Design review of a nanobody against a Streptomyces helicase

The target is a DEAD/DEAH box helicase family protein from Streptomyces.

Target sequence: MAVKLRDHQIEAVDAIVRGFDIPPGGIPFNGLRGQVHAACGTGKTIIAAASAKRLVPKGRILVLVPTLDLLAQTVKAWHDAGHKGPAVAVCSLQDDPELWNLKVRSTTNPVQLALWHGTGPVTIYATYASLPVLAEAFEGAYGQKLDPVDLACVDEAHRTSGSMGKAWADIHDQTVIPAYRRLYLTATPR

Starting nanobody, numbered sequentially along the chain: QVQLVESGGGLVQAGGSLRLSCGASGTSIRFDIMGWYRQASGKQRELVASIFGRYSTYYADSVKGRFTISRDNAKNTVYLQMNSLKPEDTAVYYCKAVNFKRRGNDEYWGQGTQVTVSS

Structure prediction before any mutation:
């Protein structure tokens, strides 16, 4: 099944893809970063999934969401938008009908995550609460680690900034969550 | 010590092809980023192409469609296939490799290999 984009969504995807052009000085140490500010109900998740297909037609994607409820919805939405390759959920969900129907395994074990998906193409869906699991998997242990991702999408990114977001500050830290590109999605109007 | 050694440069006529290679010694760790830069006489060094991990590539607009970067993950080797060469491609080509580290990146440069494209 293919998701059809509306005109404003197509424009947003085009702008996002252009926003990840390499600057004249090359790729910065912390990777490329971009933001999307969208009103609620404008299809922010679909815009992110479509942008990810264009930026990373084959590769490694991390999708971070704040809650378990949003994770299940996001897995479904990204699958419907064409992300049908290998996928894994890093979360405490058990017996979730959406994950079961989409045959997406879940884990909270960083060694297992690295063994399953250390180097190959994958979409990794994770909650913010799973950041310690991700950090440990990227750090590596027992000769196994996650390679950096080609794109990290941070949904509801306004929850990760300021003093209230200090617990989730590691999302932004290249030495903890290494990503060549970061796309931040917020629901706040600008 | 990590050493990067470029090879494959030389003199070629416009429209010709060259394949640059850059091999790494002194490490078995797979680099996170590998890439090619070039510096023409009297100009700043500029990015030509990069490969990030295994799947993401980037090309300068001036070389898109003509140059292809690839890597052999087993050998820590990066390649630059250069087709349809033009005199403006004349430069010293440098290999760069990067590892992400907790306290900043380790960056390594090769010594460079001359590419000269005659009209």
């Amino acid at each position: 099944m293919a998701v059809k984009l509306r005109d404003h969504q197509i424009e947003a995807v085009d702008a996002i893809v252009r926003g990840f052009d390499i600057p004249p000085g090359g790729i910065p140490f912390n990777g490329l970063r971009g933001q999307v500010h969208a009103a609620c109900g404008t299809g922010k998740t679909i815009i992110a999934a479509a942008s990810a297909k264009r930026l990373v037609p084959k590769g490694r994607i991390l999708v971070l969401v704040p809650t378990l409820d949003l994770l299940a919805q996001t897995v479904k939405a990204w699958h419907d938008a064409g992300h049908k390759g290998p996928a894994v959920a890093v979360c405490s969900l058990q017996d979730d009908p959406e994950l079961w129907n989409l045959k997406v395994r879940s884990t909270t074990n960083p060694v297992q995550l690295a063994l399953w998906h250390g180097t190959g193409p994958v979409t990794i869906y994770a909650t913010y609460a799973s950041l310690p699991v991700l950090a440990e998997a990227f750090e590596g242990a027992y000769g196994q680690k996650l390679d950096p991702v080609d794109l990290a999408c941070v949904d509801e990114a306004h929850r990760t900034s300021g003093s209230m977001g200090k617990a989730w500050a590691d999302i932004h830290d290249q030495t903890v969550i290494p990503a060549y590109r970061r796309l931040y999605l917020t629901a706040t109007p600008r | 010590q990590v050493q990067l050694v470029e090879s494959g440069g030389g003199l070629v006529q416009a429209g010709g092809s060259l394949r640059l290679s850059c091999g790494a010694s002194g490490t078995s760790i797979r680099f996170d980023i590998m890439g090619w830069y070039r510096q023409a006489s009297g100009k700043q060094r500029e990015l030509v192409a990069s490969i990030f991990g295994r799947y993401s590539t980037y090309y300068a607009d001036s070389v898109k469609g003509r140059f292809t970067i690839s890597r052999d993950n087993a050998k820590n080797t990066v390649y630059l296939q250069m087709n349809s060469l033009k005199p403006e491609d004349t430069a010293v080509y440098y290999c760069k490799a990067v590892n992400f580290k907790r306290r900043g990146n380790d960056e390594y440069w090769g010594q460079g290999t001359q590419v000269t494209v005659s009209s």

All structures here are computed models of the two proteins together, and all binding outcomes are predictions, not measurements.

The first candidate, S56K/Y58M in the binder's CDR2, gives a large predicted loss against the starting design. Originally, Ser56 hydrogen-bonds to target Asp150 and Arg181, while Tyr58 rests against target Asp21 and Ile22. The variant cannot be placed reliably. A long lysine may fit poorly where a small hydroxyl served, but its effect cannot be separated from that of losing the aromatic ring.

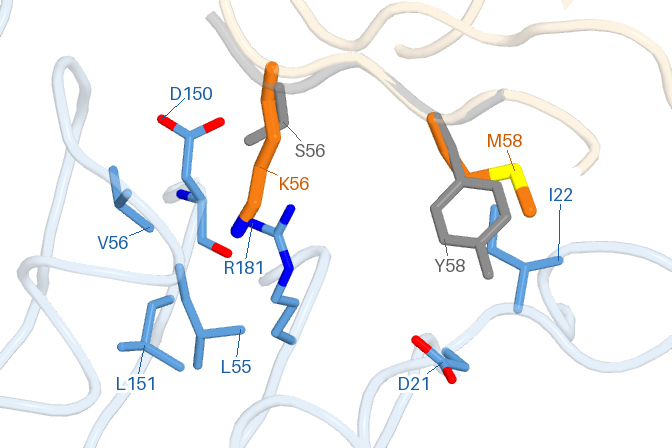
S56K/Y58M overlaid on the earlier pose, with old side chains gray, new ones orange, and target residues including Asp21, Ile22, Asp150 and Arg181 blue. These views use one predicted model apiece and draw its polar contacts as dashes; the text counts only contacts that most of the models share.

I29N/F100Y, in CDR1 and CDR3, is predicted to boost binding. Binder position 29 makes no consistent contact as either residue. Phe100 lay against target Tyr180; Tyr100 keeps that contact, adds target Pro28 and Phe29, and hydrogen-bonds to the backbone of target Ile27. The added hydroxyl plausibly anchors the ring against this loop. Both substitutions are carried forward.

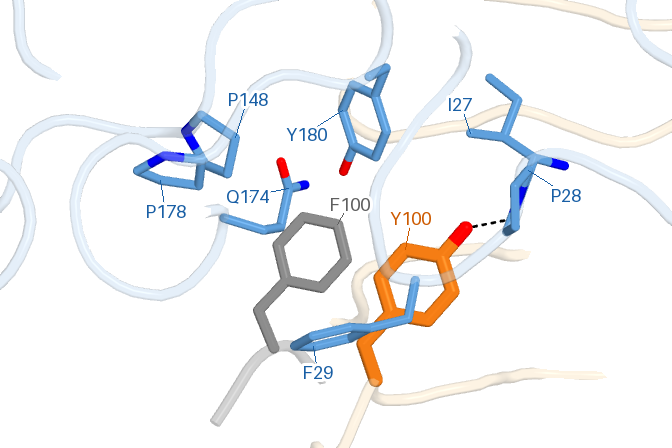
F100Y with target Ile27, Pro28, Phe29 and Tyr180.

With G53D in CDR2, predicted binding falls sharply below that of the best design so far. Gly53 makes a backbone hydrogen bond to target Tyr180, and the aspartate variant has no dependable placement. Such a close backbone approach may leave little room for a charged side chain.

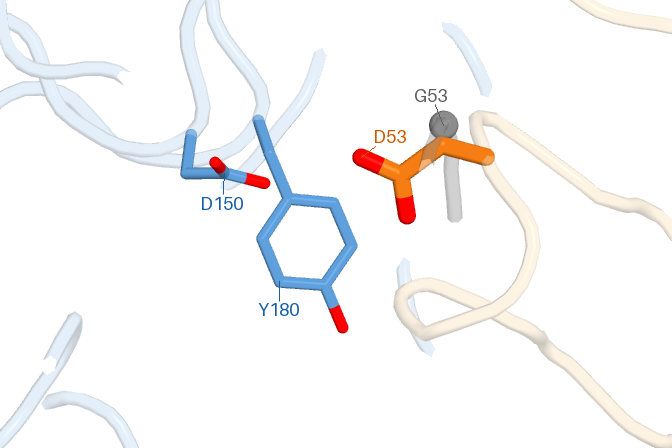
G53D with target Asp150 and Tyr180.

The CDR2 pair G53R/Y55G brings a large predicted loss. Besides replacing the glycine that bonds to target Tyr180, it removes a tyrosine that spreads over target Lys58, Gly59, Arg60, Pro121 and Asp150 and hydrogen-bonds to the backbone of target Thr119. No convincing complex emerges, and either the added bulk or the missing ring could be responsible.

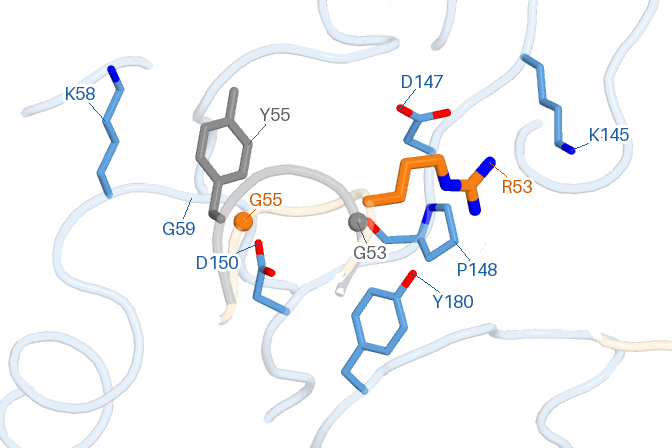
G53R/Y55G overlaid on the earlier pose, with target Lys58, Gly59, Asp150 and Tyr180.

Y100F, which restores the original CDR3 residue, is predicted to diminish binding. Without the hydroxyl, the bond to target Ile27 disappears, and the ring leaves target Pro28 and Phe29 for Pro148 and Pro178, still touching Tyr180. Because binder Asn29 remains, this comparison isolates a benefit of the tyrosine, which stays.

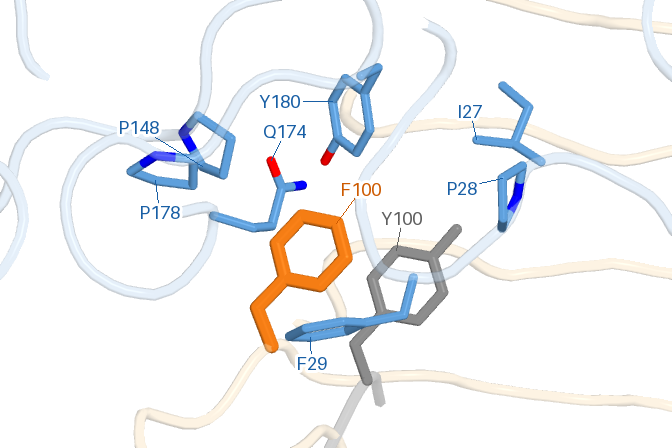
Y100F with target Ile27, Phe29, Pro148, Pro178 and Tyr180.

Combining CDR1 and CDR2 substitutions in D32V/Y55W produces a predicted loss. Val32 touches target Pro148 but lacks the backbone hydrogen bond that Asp32 made to target Tyr180. Trp55 covers much the same surface as the tyrosine, without its bond to target Thr119. Greater hydrophobicity apparently fails to repay the lost polar contacts, though neither change is tested alone.

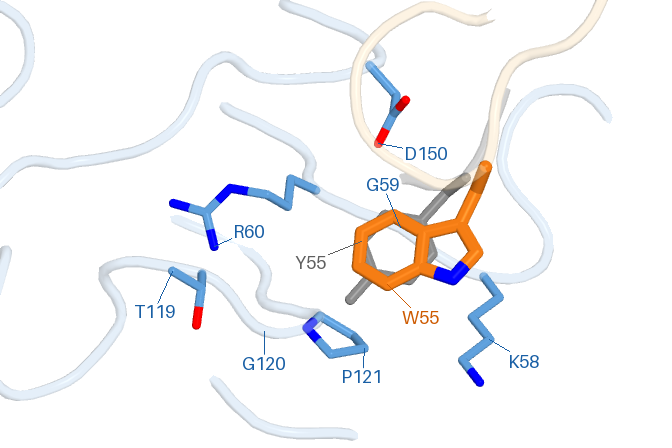
Y55W with target Lys58, Arg60, Thr119 and Pro121.

S28T/N105Y, in CDR1 and CDR3, yields a predicted gain. Binder position 28 has no lasting contact before or after. Asn105 has none in the best design so far, whereas Tyr105 lies against target Phe29. This aromatic pairing is a plausible cause, although the threonine may contribute. Both are kept, and in the resulting model binder Tyr100 hydrogen-bonds to target Gln174 and the backbone of target Phe29.

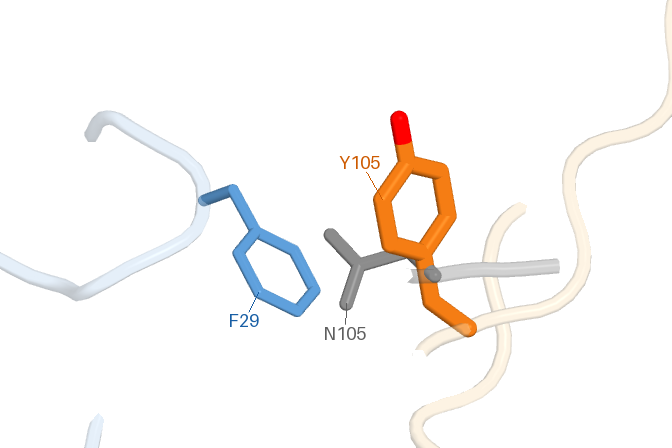
N105Y beside target Phe29, with the old binder overlaid on the new pose.

For S56P/Y100F, in CDR2 and CDR3, the predicted loss is large. Proline gives up the serine's hydrogen bonds to target Asp150 and Arg181, and the binder moves, forming a backbone bond from Pro56 to target Ile27. Phe100 touches target Gln174, Thr175 and Pro178 but lacks the tyrosine's hydrogen bonds. Removing both hydroxyls may release anchors that hold the pose.

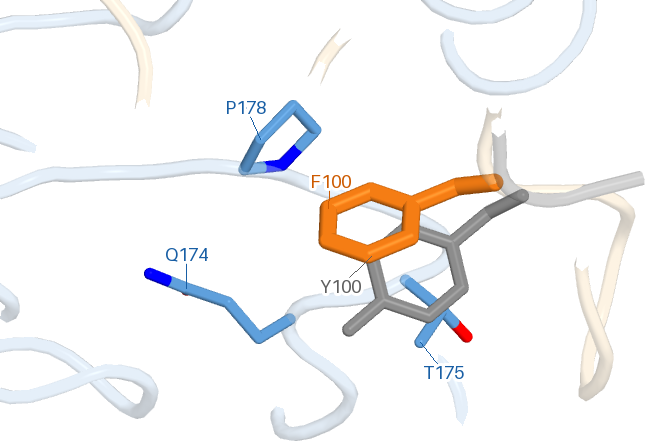
Y100F with target Gln174, Thr175 and Pro178, the old binder overlaid on the new pose.

Y55T/Y100V, in the same two loops, is predicted to diminish binding greatly. Tyr55 covered the target patch around Lys58, Arg60 and Pro121, while Tyr100 met target Phe29, Gln174 and Pro178. Short, branched side chains probably cannot span these surfaces, but the variant's placement is too uncertain to show new contacts.

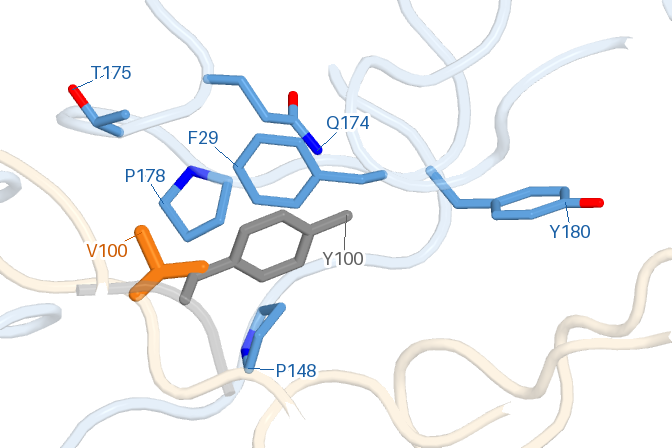
Y100V with target Phe29, Gln174 and Pro178.

At those same positions, Y55D/Y100F leaves predicted binding about the same. Asp55 only grazes target Lys58, and Phe100 trades the tyrosine's hydrogen bonds for a seat against target Phe29, Pro148 and Tyr180. New contacts from binder Ile33 to target Ile27 and binder Phe52 to target Ile22 may compensate, and aspartate may suit the basic patch nearby. The contacts do not fully explain this tolerance, and the candidate is not adopted.

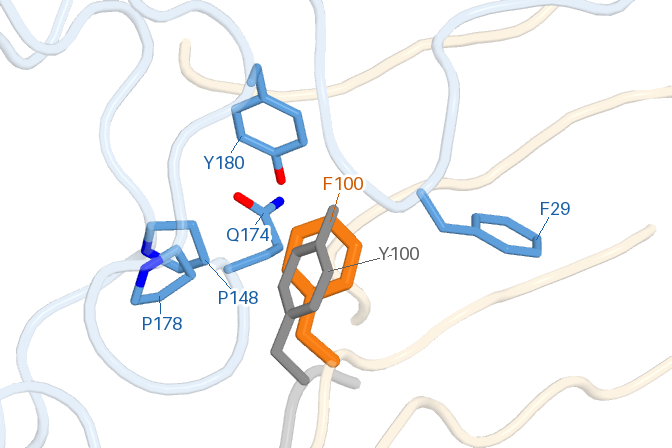
Y100F with target Phe29, Pro148 and Tyr180.

F52S in CDR2 results in a predicted loss. Phe52 touches both Ile27 and Tyr180 of the target, while serine reaches only Tyr180. Neighbouring contacts also go, including the bond from binder Ser56 to target Asp150, suggesting that the ring helps seat the whole loop.

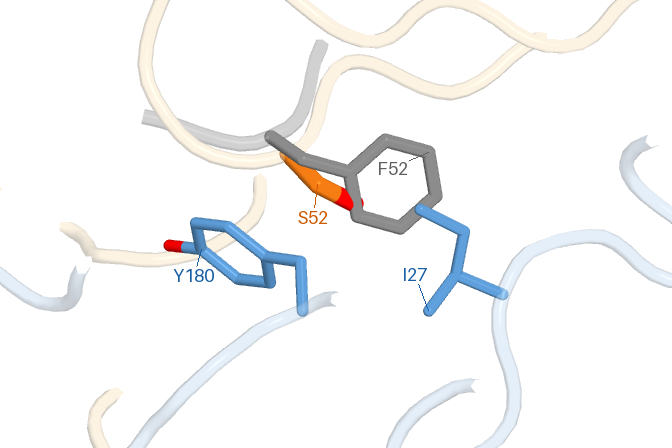
F52S with target Ile27 and Tyr180.

Further along CDR2, R54T is predicted to diminish binding. Arg54 lies against target Thr119, whereas threonine finds no regular partner. The shorter side chain probably lacks the reach, and losing a positive charge near target Asp147 may also matter.

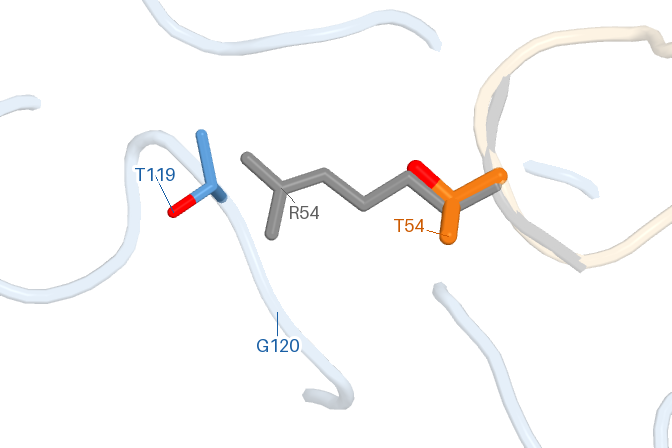
R54T with target Thr119 and Gly120.

D32V/F52L, spanning CDR1 and CDR2, incurs a large predicted loss. In the best design so far, Asp32 forms a salt bridge with target Lys145, touches target Pro148 and makes a backbone bond to target Tyr180. Valine cannot pair charges, and leucine lacks the flat ring that met target Ile27 and Tyr180. Both could matter, but the modelled complex is too unreliable to tell.

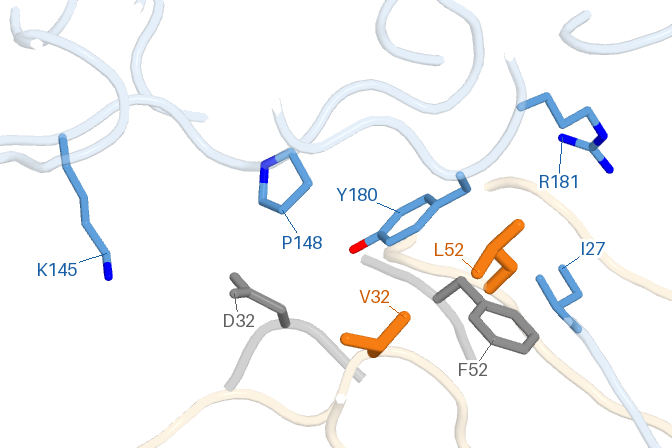
D32V/F52L with target Ile27, Lys145, Pro148 and Tyr180.

The CDR3 substitution R103Y gives a predicted loss. Arginine and tyrosine alike only brush target Thr175, so the local contacts offer no explanation. Elsewhere, binder Tyr55 loses contact with target Arg60, possibly an indirect effect.

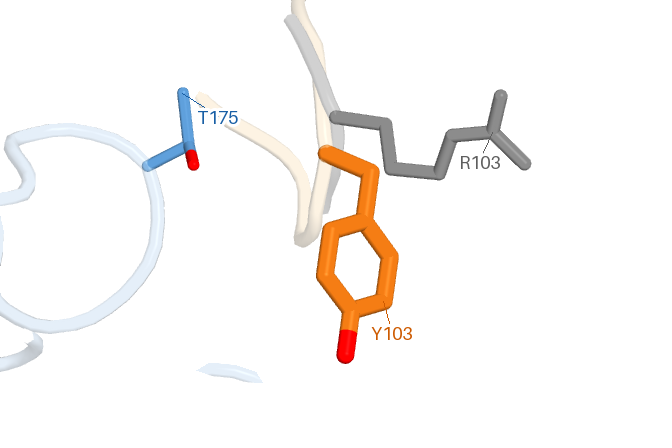
R103Y with target Thr175.

R30F in CDR1 is predicted to diminish binding severely. Arg30 lies along target Thr119 and forms a salt bridge with target Asp147, while phenylalanine holds no consistent contact. This polar, acidic site appears to need a reach and charge that a hydrophobic ring cannot supply.

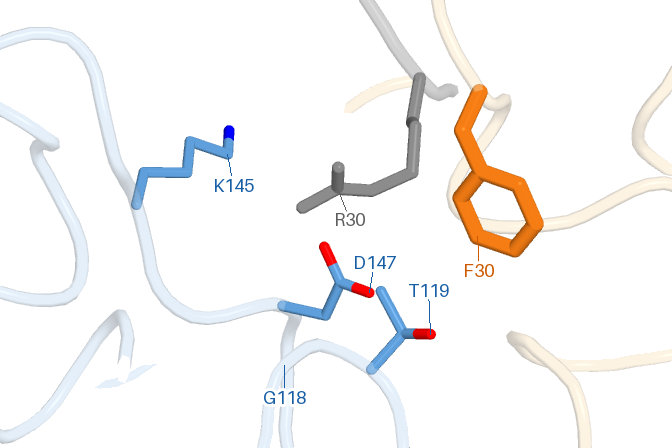
R30F with target Thr119 and Asp147.

F52A in CDR2 leads to a predicted loss. Like serine, alanine retains target Tyr180 but loses target Ile27. Binder Arg54 and Tyr55 also shed contacts, although binder Tyr58 picks up target Pro23. Since polar and nonpolar small residues both fall short, the missing bulk is the likelier cause.

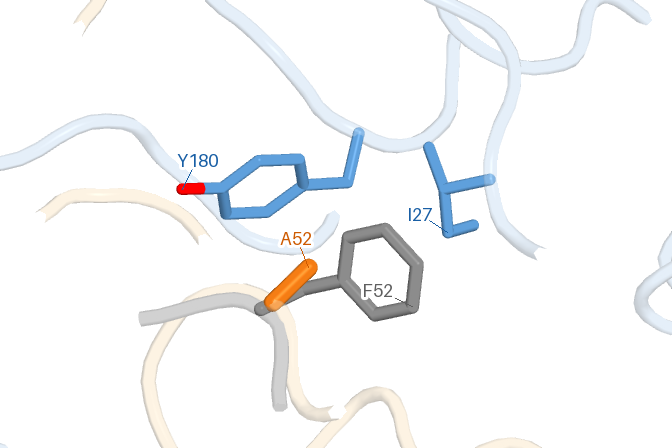
F52A with target Ile27 and Tyr180.

Y58N in CDR2 is predicted to boost binding. Tyr58 rested on target Ile22, Pro24 and Gly26; asparagine only skims target Ile22, Gly26, Ile27 and Tyr180. The binder shifts, bringing its Phe52 against target Pro148 and Pro178 and letting its Arg30 bond to the backbone of target Gly118, while its Asp32 loses the bond to target Tyr180. The smaller residue seems to permit a better fit elsewhere, and it is carried forward.

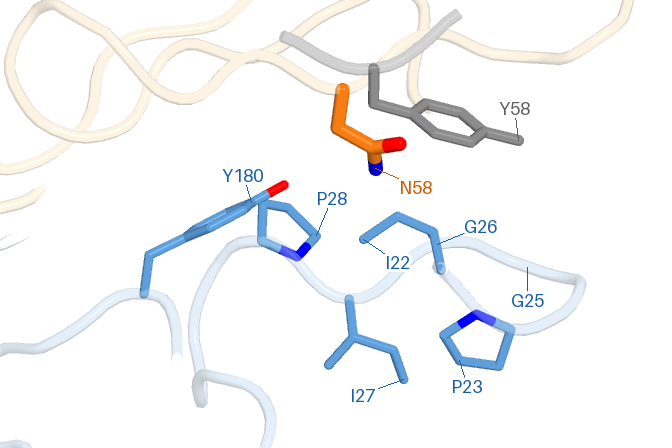
Y58N with target Ile22, Gly26, Ile27 and Tyr180.

F52Q/Y100K, in CDR2 and CDR3, causes a large predicted loss. Gln52 touches target Ile27 and Tyr180, giving up the ring's contacts with target Pro148, Pro178 and Ala179. Lys100 keeps only a contact with target Phe29, without the tyrosine's hydrogen bonds. The pose changes, and binder Arg30 loses its bonds to the target backbone. Together, these flexible polar chains seem poor replacements for the rings.

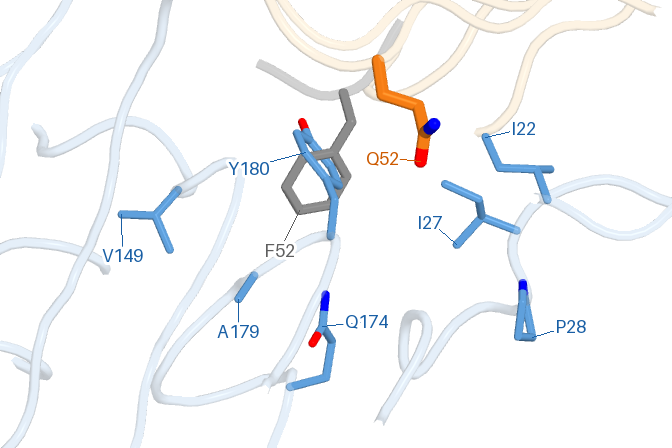
F52Q with target Ile27, Ala179 and Tyr180.

The best design overall is S28T/I29N/Y58N/F100Y/N105Y, with a large predicted gain over the start and a confidently modelled interface.

Final sequence: QVQLVESGGGLVQAGGSLRLSCGASGTTNRFDIMGWYRQASGKQRELVASIFGRYSTNYADSVKGRFTISRDNAKNTVYLQMNSLKPEDTAVYYCKAVNYKRRGYDEYWGQGTQVTVSS

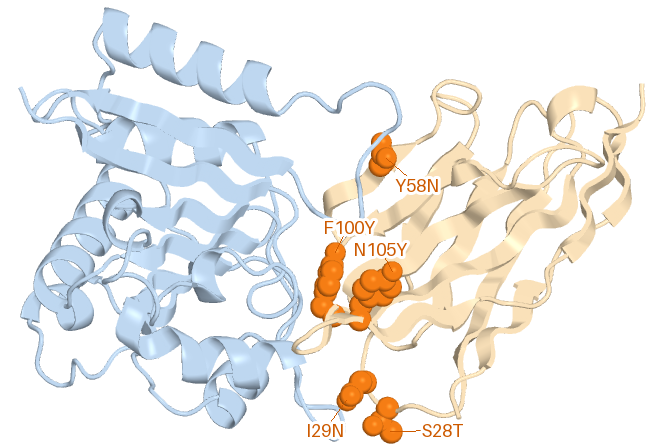
The whole final complex, with the target pale blue, the binder pale orange and side chains that differ from the start shown as orange spheres.

The predictions favor a binder that matches the target's charged residues and lays aromatic rings on its loops. In the final model, binder Arg30 and Arg54 pair with target Asp147, and replacing either arginine alone brings a predicted loss. Binder Asp32 pairs with target Lys145, though it is altered only in combinations. Binder Lys101 and Arg102 meet target Thr175 and Glu139 respectively and remain untested.

Among the binder's rings, the clearest support is for Phe52, against target Pro148 and Pro178 through Tyr180, and for Tyr100, which adds hydrogen bonds at target Phe29 and Gln174. Binder Tyr55 covers the target patch around Lys58 to Arg60, although aspartate there is tolerated alongside Y100F. Binder Tyr105 arrives in a favorable pair, but is not among the final model's main contacts.

Elsewhere in the binder's CDR2, the predictions favor compact residues: glycine at 53, a hydrogen-bonding serine at 56 (replaced only in pairs), and asparagine over tyrosine at 58. They argue against shrinking Phe52, putting a charged side chain at 53, shortening both Tyr55 and Tyr100 to small branched residues, or exchanging Arg30 or Arg103 for an aromatic ring.